# Shaping a minibinder for stage VI sporulation protein F

The target is stage VI sporulation protein F from Agathobacter, or possibly one domain of it: MTKQEFLNNFVQKEKPKDTTSAMPFLMESIKEAKRNGIEFTKEEVYSMCTELSKNLPEKNRRQVEKLLKML

The starting design is a helical minibinder of 89 residues: MSEEEEKKKKIKEILKYLKEMKDYREEAIAIALAFTAAALGEMLKEIKEKGKPSKKTIKTINAFANLAELLKAMDEDEEDIEKLIDKLL

The site is largely helical and hydrophobic. Binder helix 1 lies against the target's M23, P24 and M27. Helix 2 runs past F10, L26, I30, F40 and M48, while helix 3 reaches from the loop around P16 to M70. Throughout, labels such as M23 denote target residues, and binder residues go by position.

All structures and binding outcomes here are computational estimates, and none has been measured. Each design is compared with the current lead, initially the starting design.

## 1. Positions 30, 38 and 44

Problem: Do A to K at position 30, A to L at 38 and L to D at 44 make this binder stickier to the target?

Solution: Yes, it is predicted to be stickier. On helix 2, alanine 30 only grazes F40 and V45, whereas lysine lies along F40, K42 and V45 and donates a hydrogen bond to the F40 backbone. Leucine 38 extends the alanine's contact with F10 to L7, V11 and M48. Aspartate 44 keeps L56 but gives up N55. Filling hydrophobic space plausibly helps, though no substitution is tested alone. This design becomes the current lead.

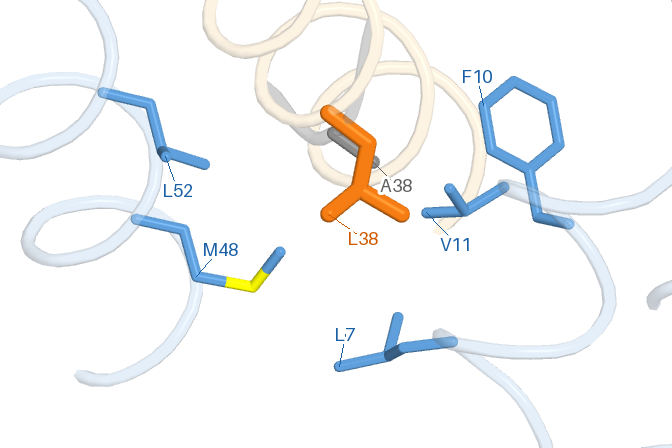
A to L at position 38 beside the target's L7, F10, V11 and M48, with the old side chain gray, the new one orange and target residues blue. Throughout, dashed lines are the polar contacts of just the one model drawn; some don't hold up in repeat predictions, and the text doesn't count them.

## 2. Positions 31, 35, 67 and 72

Problem: Are I to L at position 31, F to Y at 35, L to A at 67 and K to N at 72 likely to strengthen binding?

Solution: Yes, likely, according to the prediction. Leucine 31 keeps I30 and F40 while trading L26 for F6 and S29. Tyrosine 35 loses F6 but stays against F10, F25 and L26, and gains a hydrogen bond to S29, a polar partner amid greasy neighbours. On helix 3, alanine 67 retains only M23, and asparagine 72 touches M70 without the lysine's backbone hydrogen bond. A better fit at 31 and 35 may outweigh those losses. All four substitutions carry forward into the current lead.

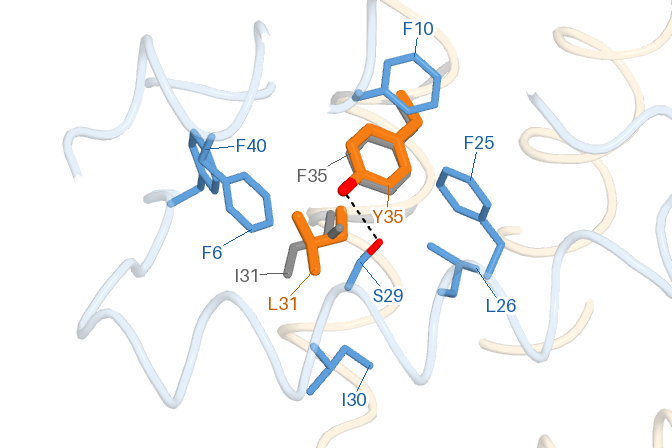
F to Y at position 35 and I to L at 31, with the target's F6, F10, F25, L26, S29, I30 and F40.

## 3. Positions 28, 30 and 69

Problem: Does the design with A to L at position 28, K to R at 30 and E to F at 69 gain or lose affinity?

Solution: Neither; predicted affinity is about the same. Leucine 28 settles against L26 and I30, and phenylalanine 69 against M70, where the old residues make only glancing contact. Arginine 30 preserves the hydrogen bond to F40. However, helix 1 loses contacts with M23 and M27, perhaps cancelling the gains. The current lead stays.

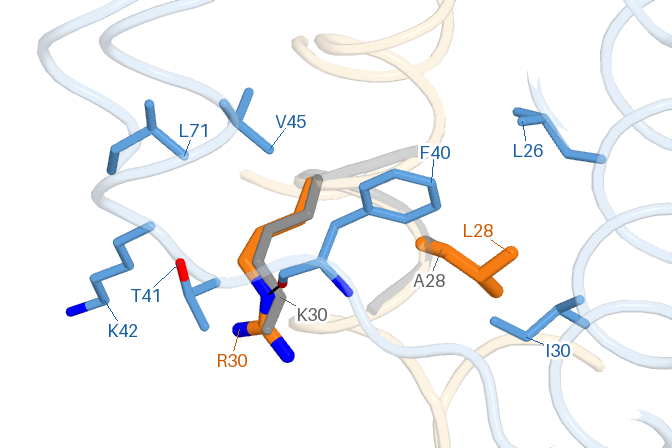
K to R at position 30 and A to L at 28, near the target's L26, I30, F40, T41 and K42.

## 4. Positions 24, 27 and 28

Problem: Do Y to D at position 24, E to K at 27 and A to E at 28 make the binder stickier?

Solution: No, it is modelled as less sticky. Lysine 27 turns a like-charge encounter with E39 into a salt bridge. But aspartate 24, in the loop after helix 1, abandons the tyrosine's contacts with I30 and K34, and glutamate 28 brings charge against hydrophobic I30. The salt bridge apparently cannot pay for these changes, and none is kept.

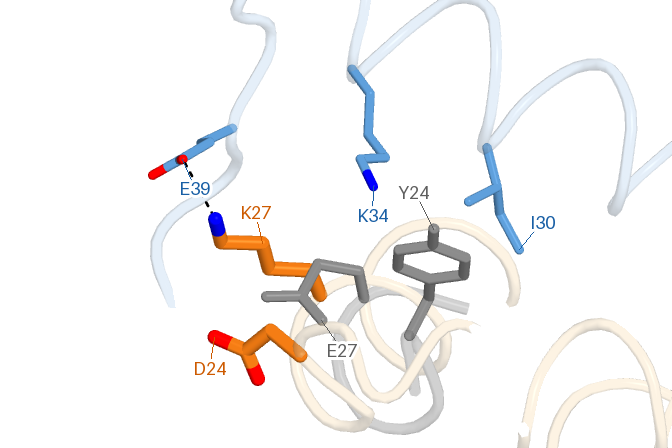
E to K at position 27 and Y to D at 24, with the target's I30, K34 and E39.

## 5. Positions 56, 67 and 71

Problem: Are K to Y at position 56, A to R at 67 and L to R at 71 likely to strengthen binding?

Solution: No, they are predicted to weaken it greatly. These helix 3 substitutions do add contacts: tyrosine 56 hydrogen-bonds to the K15 backbone, and arginine 71 to that of M70. Yet arginine 67 puts a long, charged side chain against M23 and L26, and arginine 71 also replaces a nonpolar residue. Shielding those charges from water may cost more than the hydrogen bonds return. The current lead stands.

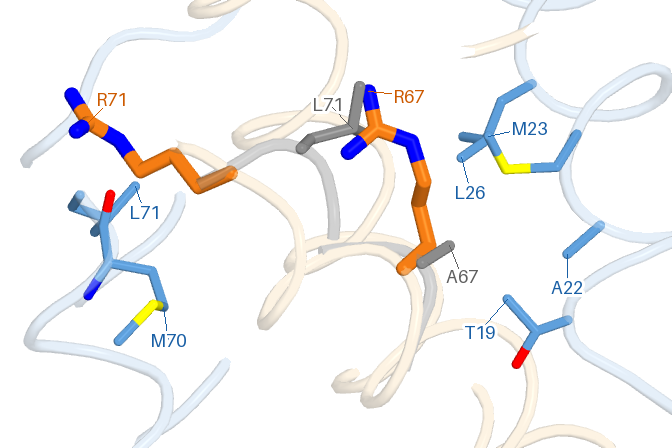
A to R at position 67 and L to R at 71, near the target's M23, L26 and M70.

## 6. Positions 13, 20, 34 and 59

Problem: Does affinity rise or fall with E to I at position 13, E to K at 20, A to I at 34 and K to D at 59?

Solution: Neither; computed affinity is roughly conserved. Isoleucine 13 reaches T20, and isoleucine 34 adds F40 and V45 to the alanine's contact with M48. Meanwhile lysine 30 loses its side-chain contacts with F40 and K42, a possible offset. The charge reversals at 20 and 59 keep their partners, M27 and K17, without forming salt bridges. Nothing carries forward.

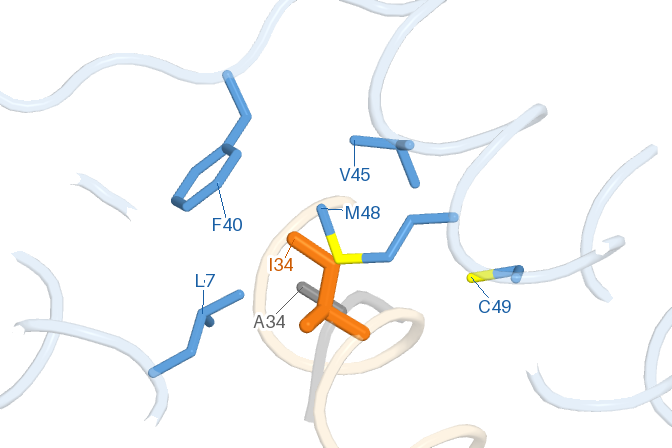
A to I at position 34, with the target's F40, V45 and M48.

## 7. Positions 21, 31 and 88

Problem: Do M to R at position 21, L to G at 31 and L to F at 88 give a stickier binder?

Solution: No, a less sticky one is predicted. Methionine 21 on helix 1 covers M23, L26, M27 and I30, while arginine finds no lasting partner. Glycine 31 vacates the hollow among F6, S29, I30 and F40, and may also loosen helix 2. Phenylalanine 88 on helix 4 gains T19, seemingly small compensation for that much lost hydrophobic contact. The design is set aside.

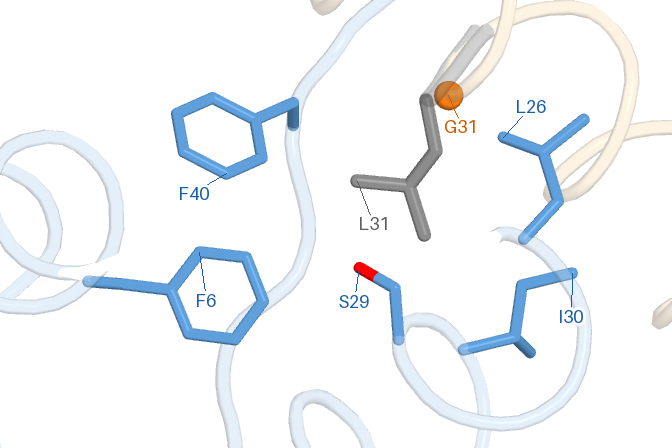
L to G at position 31, with the target's F6, L26, S29, I30 and F40.

## 8. Positions 35, 37 and 64

Problem: Are Y to I at position 35, A to L at 37 and F to E at 64 likely to strengthen binding?

Solution: No, the predicted binding is far weaker. Isoleucine 35 keeps only F10, losing F25, L26 and the hydrogen bond to S29. Glutamate 64 keeps only P16, where phenylalanine also meets F10, A22, F25 and L26. Both rings serve the same hydrophobic patch, so removing them together probably empties the heart of the interface. Leucine 37 adds L52, but the current lead remains.

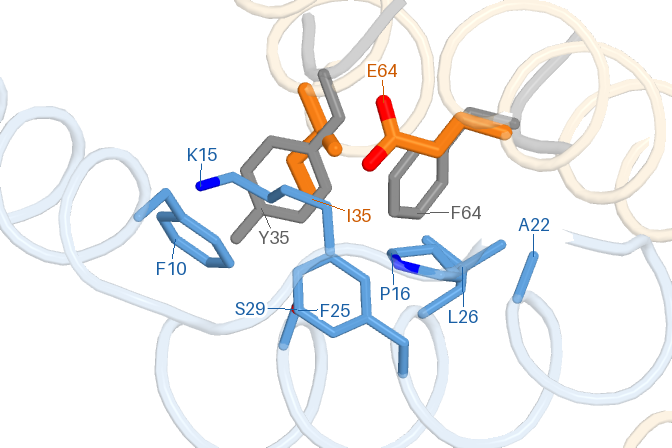
Y to I at position 35 and F to E at 64, with the target's F10, P16, A22, F25, L26 and S29.

## 9. Positions 17, 31 and 72

Problem: Does the design with Y to W at position 17, L to W at 31 and N to V at 72 gain or lose affinity?

Solution: It loses predicted affinity. Tryptophan 17 still meets M23, P24 and M27, and valine 72 still meets M70. Tryptophan 31 leaves S29 and extends to A33 and I38, while several helix 1 contacts disappear. The larger rings may nudge the binder out of its seat. None of these substitutions is kept.

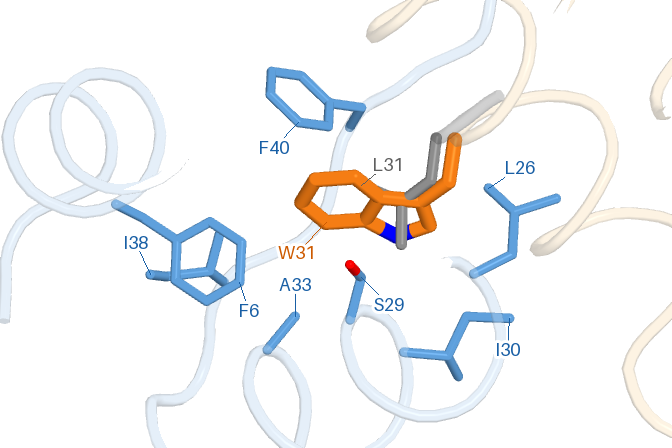
L to W at position 31, with the target's F6, S29, I30, A33, I38 and F40.

## 10. Positions 30, 60 and 64

Problem: Do K to M at position 30, T to V at 60 and F to M at 64 make the binder stickier?

Solution: No, it is about equally sticky in the model. Methionine 30 keeps F40, K42 and V45 and adds L71. The hydrogen bonds from position 30 to F40 and from 60 to P16 both vanish, so neither seems essential. Methionine 64 loses F10 and A22 but holds P16, F25 and L26, suggesting that a sizeable nonpolar side chain can stand in for the ring. The current lead is unchanged.

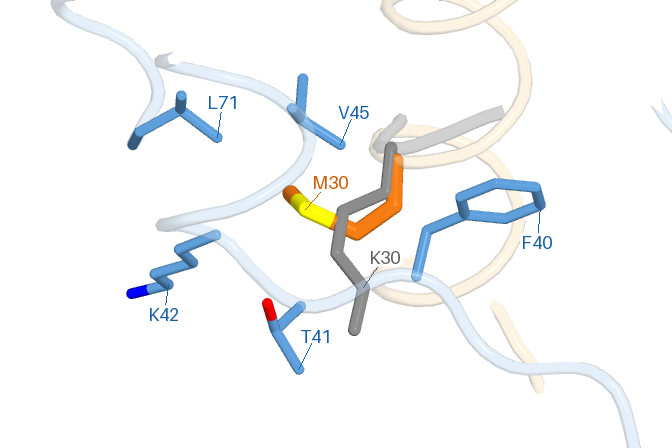
K to M at position 30, with the target's F40, K42, V45 and L71.

## 11. Positions 28, 34, 37 and 70

Problem: Are A to M at position 28, A to E at 34, A to T at 37 and L to F at 70 likely to strengthen binding?

Solution: No, they probably weaken it. Methionine 28 spreads over M23, L26, M27 and I30, and phenylalanine 70 keeps M23. Threonine 37 trades M48 for L52 and V64. Glutamate 34 pushes a charge among L7, F40, V45 and C49, with no salt bridge to offset it. That mismatch, along with position 17 losing M23 and P24, could explain the predicted drop. The design is not adopted.

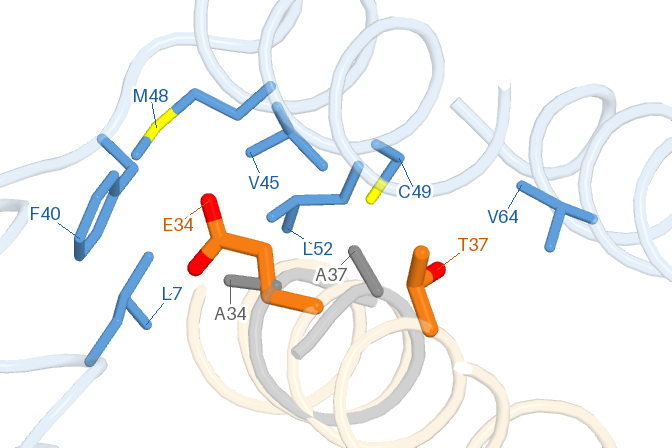
A to T at position 37 and A to E at 34, with the target's L7, F40, V45, M48, C49, L52 and V64.

## 12. Positions 10, 31 and 89

Problem: Is affinity gained or lost with K to E at position 10, L to Y at 31 and L to Y at 89?

Solution: It is lost, by computation. Glutamate 10 and the terminal tyrosine 89 both hydrogen-bond to T20, but the glutamate also approaches the like-charged D18. Tyrosine 31 exchanges F6 and S29 for L7 and A33, and position 66 loses its hydrogen bond to T19. Repulsion and a poorer fit at 31 are both plausible causes. The current lead holds.

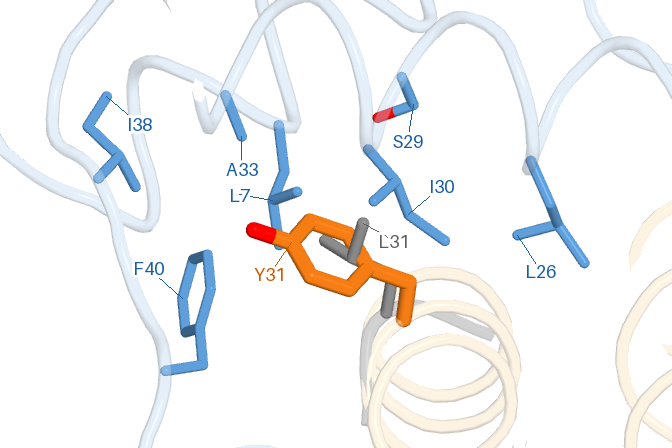
L to Y at position 31, with the target's L7, S29, I30, A33 and F40.

## 13. Positions 17, 28 and 36

Problem: Do Y to L at position 17, A to W at 28 and T to I at 36 make the binder stickier?

Solution: No, it is predicted to be much less sticky. Leucine 17 keeps the tyrosine's partners, tryptophan 28 meets L26, M27 and I30, and isoleucine 36 firms up contact with L67. Positions 14, 29 and 67 lose contacts, so the tryptophan may act as a wedge, but the contacts do not explain a drop this large. Nothing is kept.

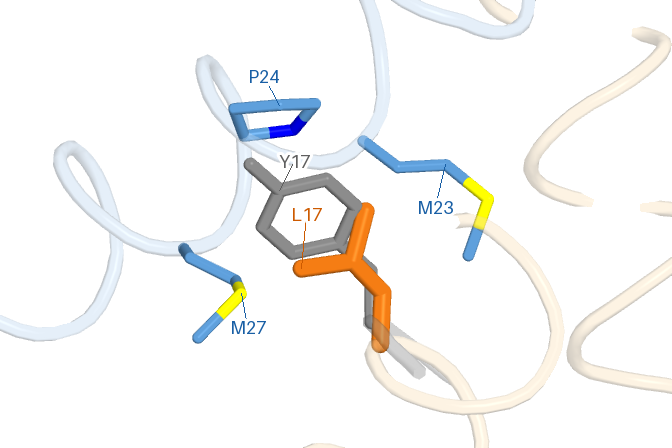
Y to L at position 17, with the target's M23, P24 and M27.

## 14. Positions 17, 31 and 32

Problem: Are Y to F at position 17, L to Y at 31 and A to V at 32 likely to strengthen binding?

Solution: No, weaker binding is expected. Phenylalanine 17 and valine 32 keep their predecessors' partners. Tyrosine 31 again leaves S29 for A33, and positions 37 and 38 both lose M48. As in designs 9 and 12, a ring at 31 may be too bulky, although it never appears alone. The current lead stays.

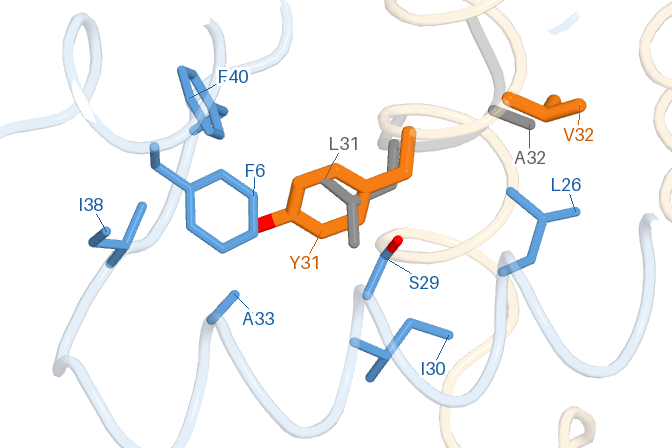
L to Y at position 31 and A to V at 32, with the target's F6, L26, S29, I30, A33 and F40.

## 15. Positions 17, 28 and 62

Problem: Does the design with Y to W at position 17, A to K at 28 and N to A at 62 gain or lose affinity?

Solution: It is predicted to lose affinity. Tryptophan 17 finds no new partner, and position 62 stays marginal. Lysine 28 lies against I30, while positions 21 and 24 lose that residue and position 20 loses M27. The lysine may be displacing better-suited neighbours, though the tryptophan could also contribute. These substitutions are dropped.

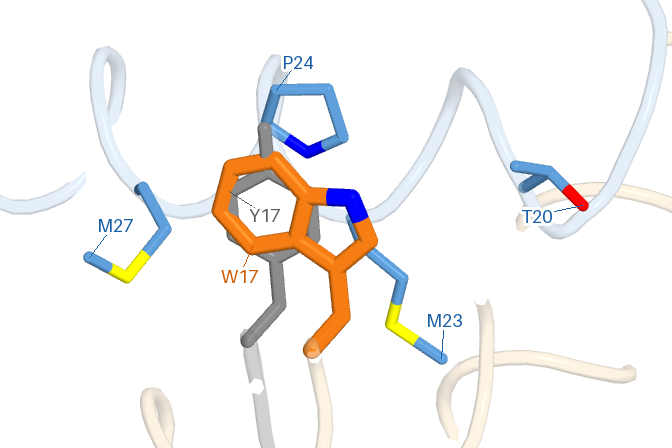
Y to W at position 17, with the target's T20, M23, P24 and M27.

## 16. Positions 28, 31, 34 and 60

Problem: Do A to S at position 28, L to H at 31, A to W at 34 and T to W at 60 make the binder stickier?

Solution: No, the prediction is less sticky. Serine 28, like alanine, only brushes the target. Histidine 31 hydrogen-bonds to S29 but loses F6. Tryptophan 34 spreads to L7, F40, E44 and V45, and tryptophan 60 reaches V11 but forfeits the hydrogen bond to P16. Positions 38 and 64 both lose F10, suggesting that the added bulk disturbs the central packing. The current lead remains.

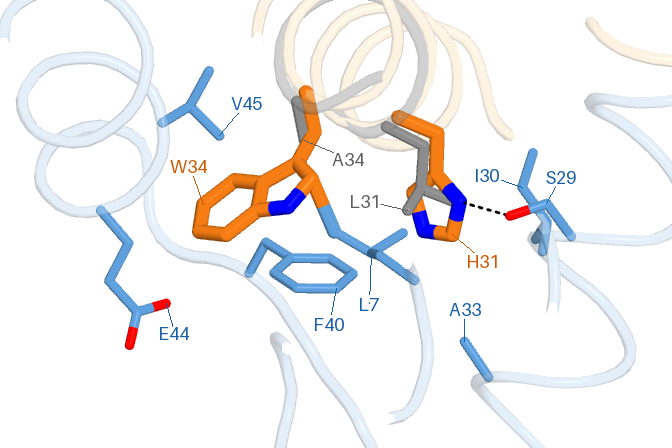
L to H at position 31 and A to W at 34, with the target's L7, S29, I30, F40, E44 and V45.

## What this target wants from a binder

The best design overall is design 2, which includes the substitutions of design 1. It has a confidently modelled interface and is predicted to bind better than the start.

Its sequence is: MSEEEEKKKKIKEILKYLKEMKDYREEAIKLALAYTALALGEMDKEIKEKGKPSKKTIKTINAFANAAELLNAMDEDEEDIEKLIDKLL

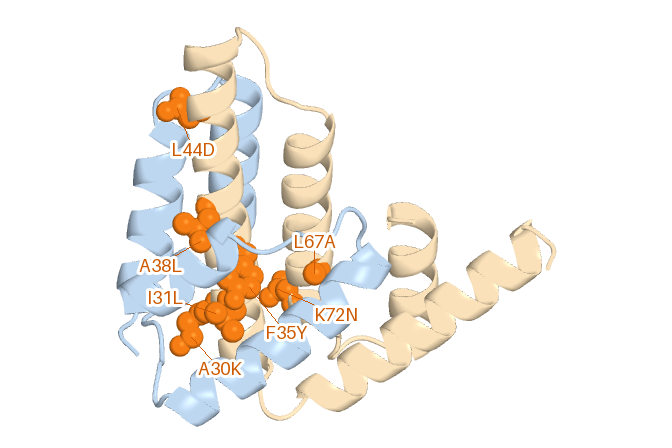
The final complex, with the target pale blue, the binder pale orange and side chains that differ from the start as orange spheres.

Because substitutions always come in groups, single-position preferences are inferences. The predictions favor a well-fitted hydrophobic centre: tyrosine at 35 against F10, F25 and L26 with its hydrogen bond to S29, phenylalanine or methionine at 64, and leucine at 38. At 31 they favor leucine, since every design with glycine or a ring there fares worse. Tyrosines at 17 and 24 and methionine at 21 cover the stretch from M23 to K34. Position 30 suits a long side chain beside F40, whether lysine, arginine or methionine.

Alanine serves well at 28, 34, 37 and 67, with leucine at 28 and isoleucine at 34 tolerated. The predictions discourage charge against hydrophobic surface at 21, 28, 34, 64 and 67, and tryptophan at 17, 28, 31 and 34. Above all, they favor preserving the central packing over collecting extra hydrogen bonds or salt bridges at the rim.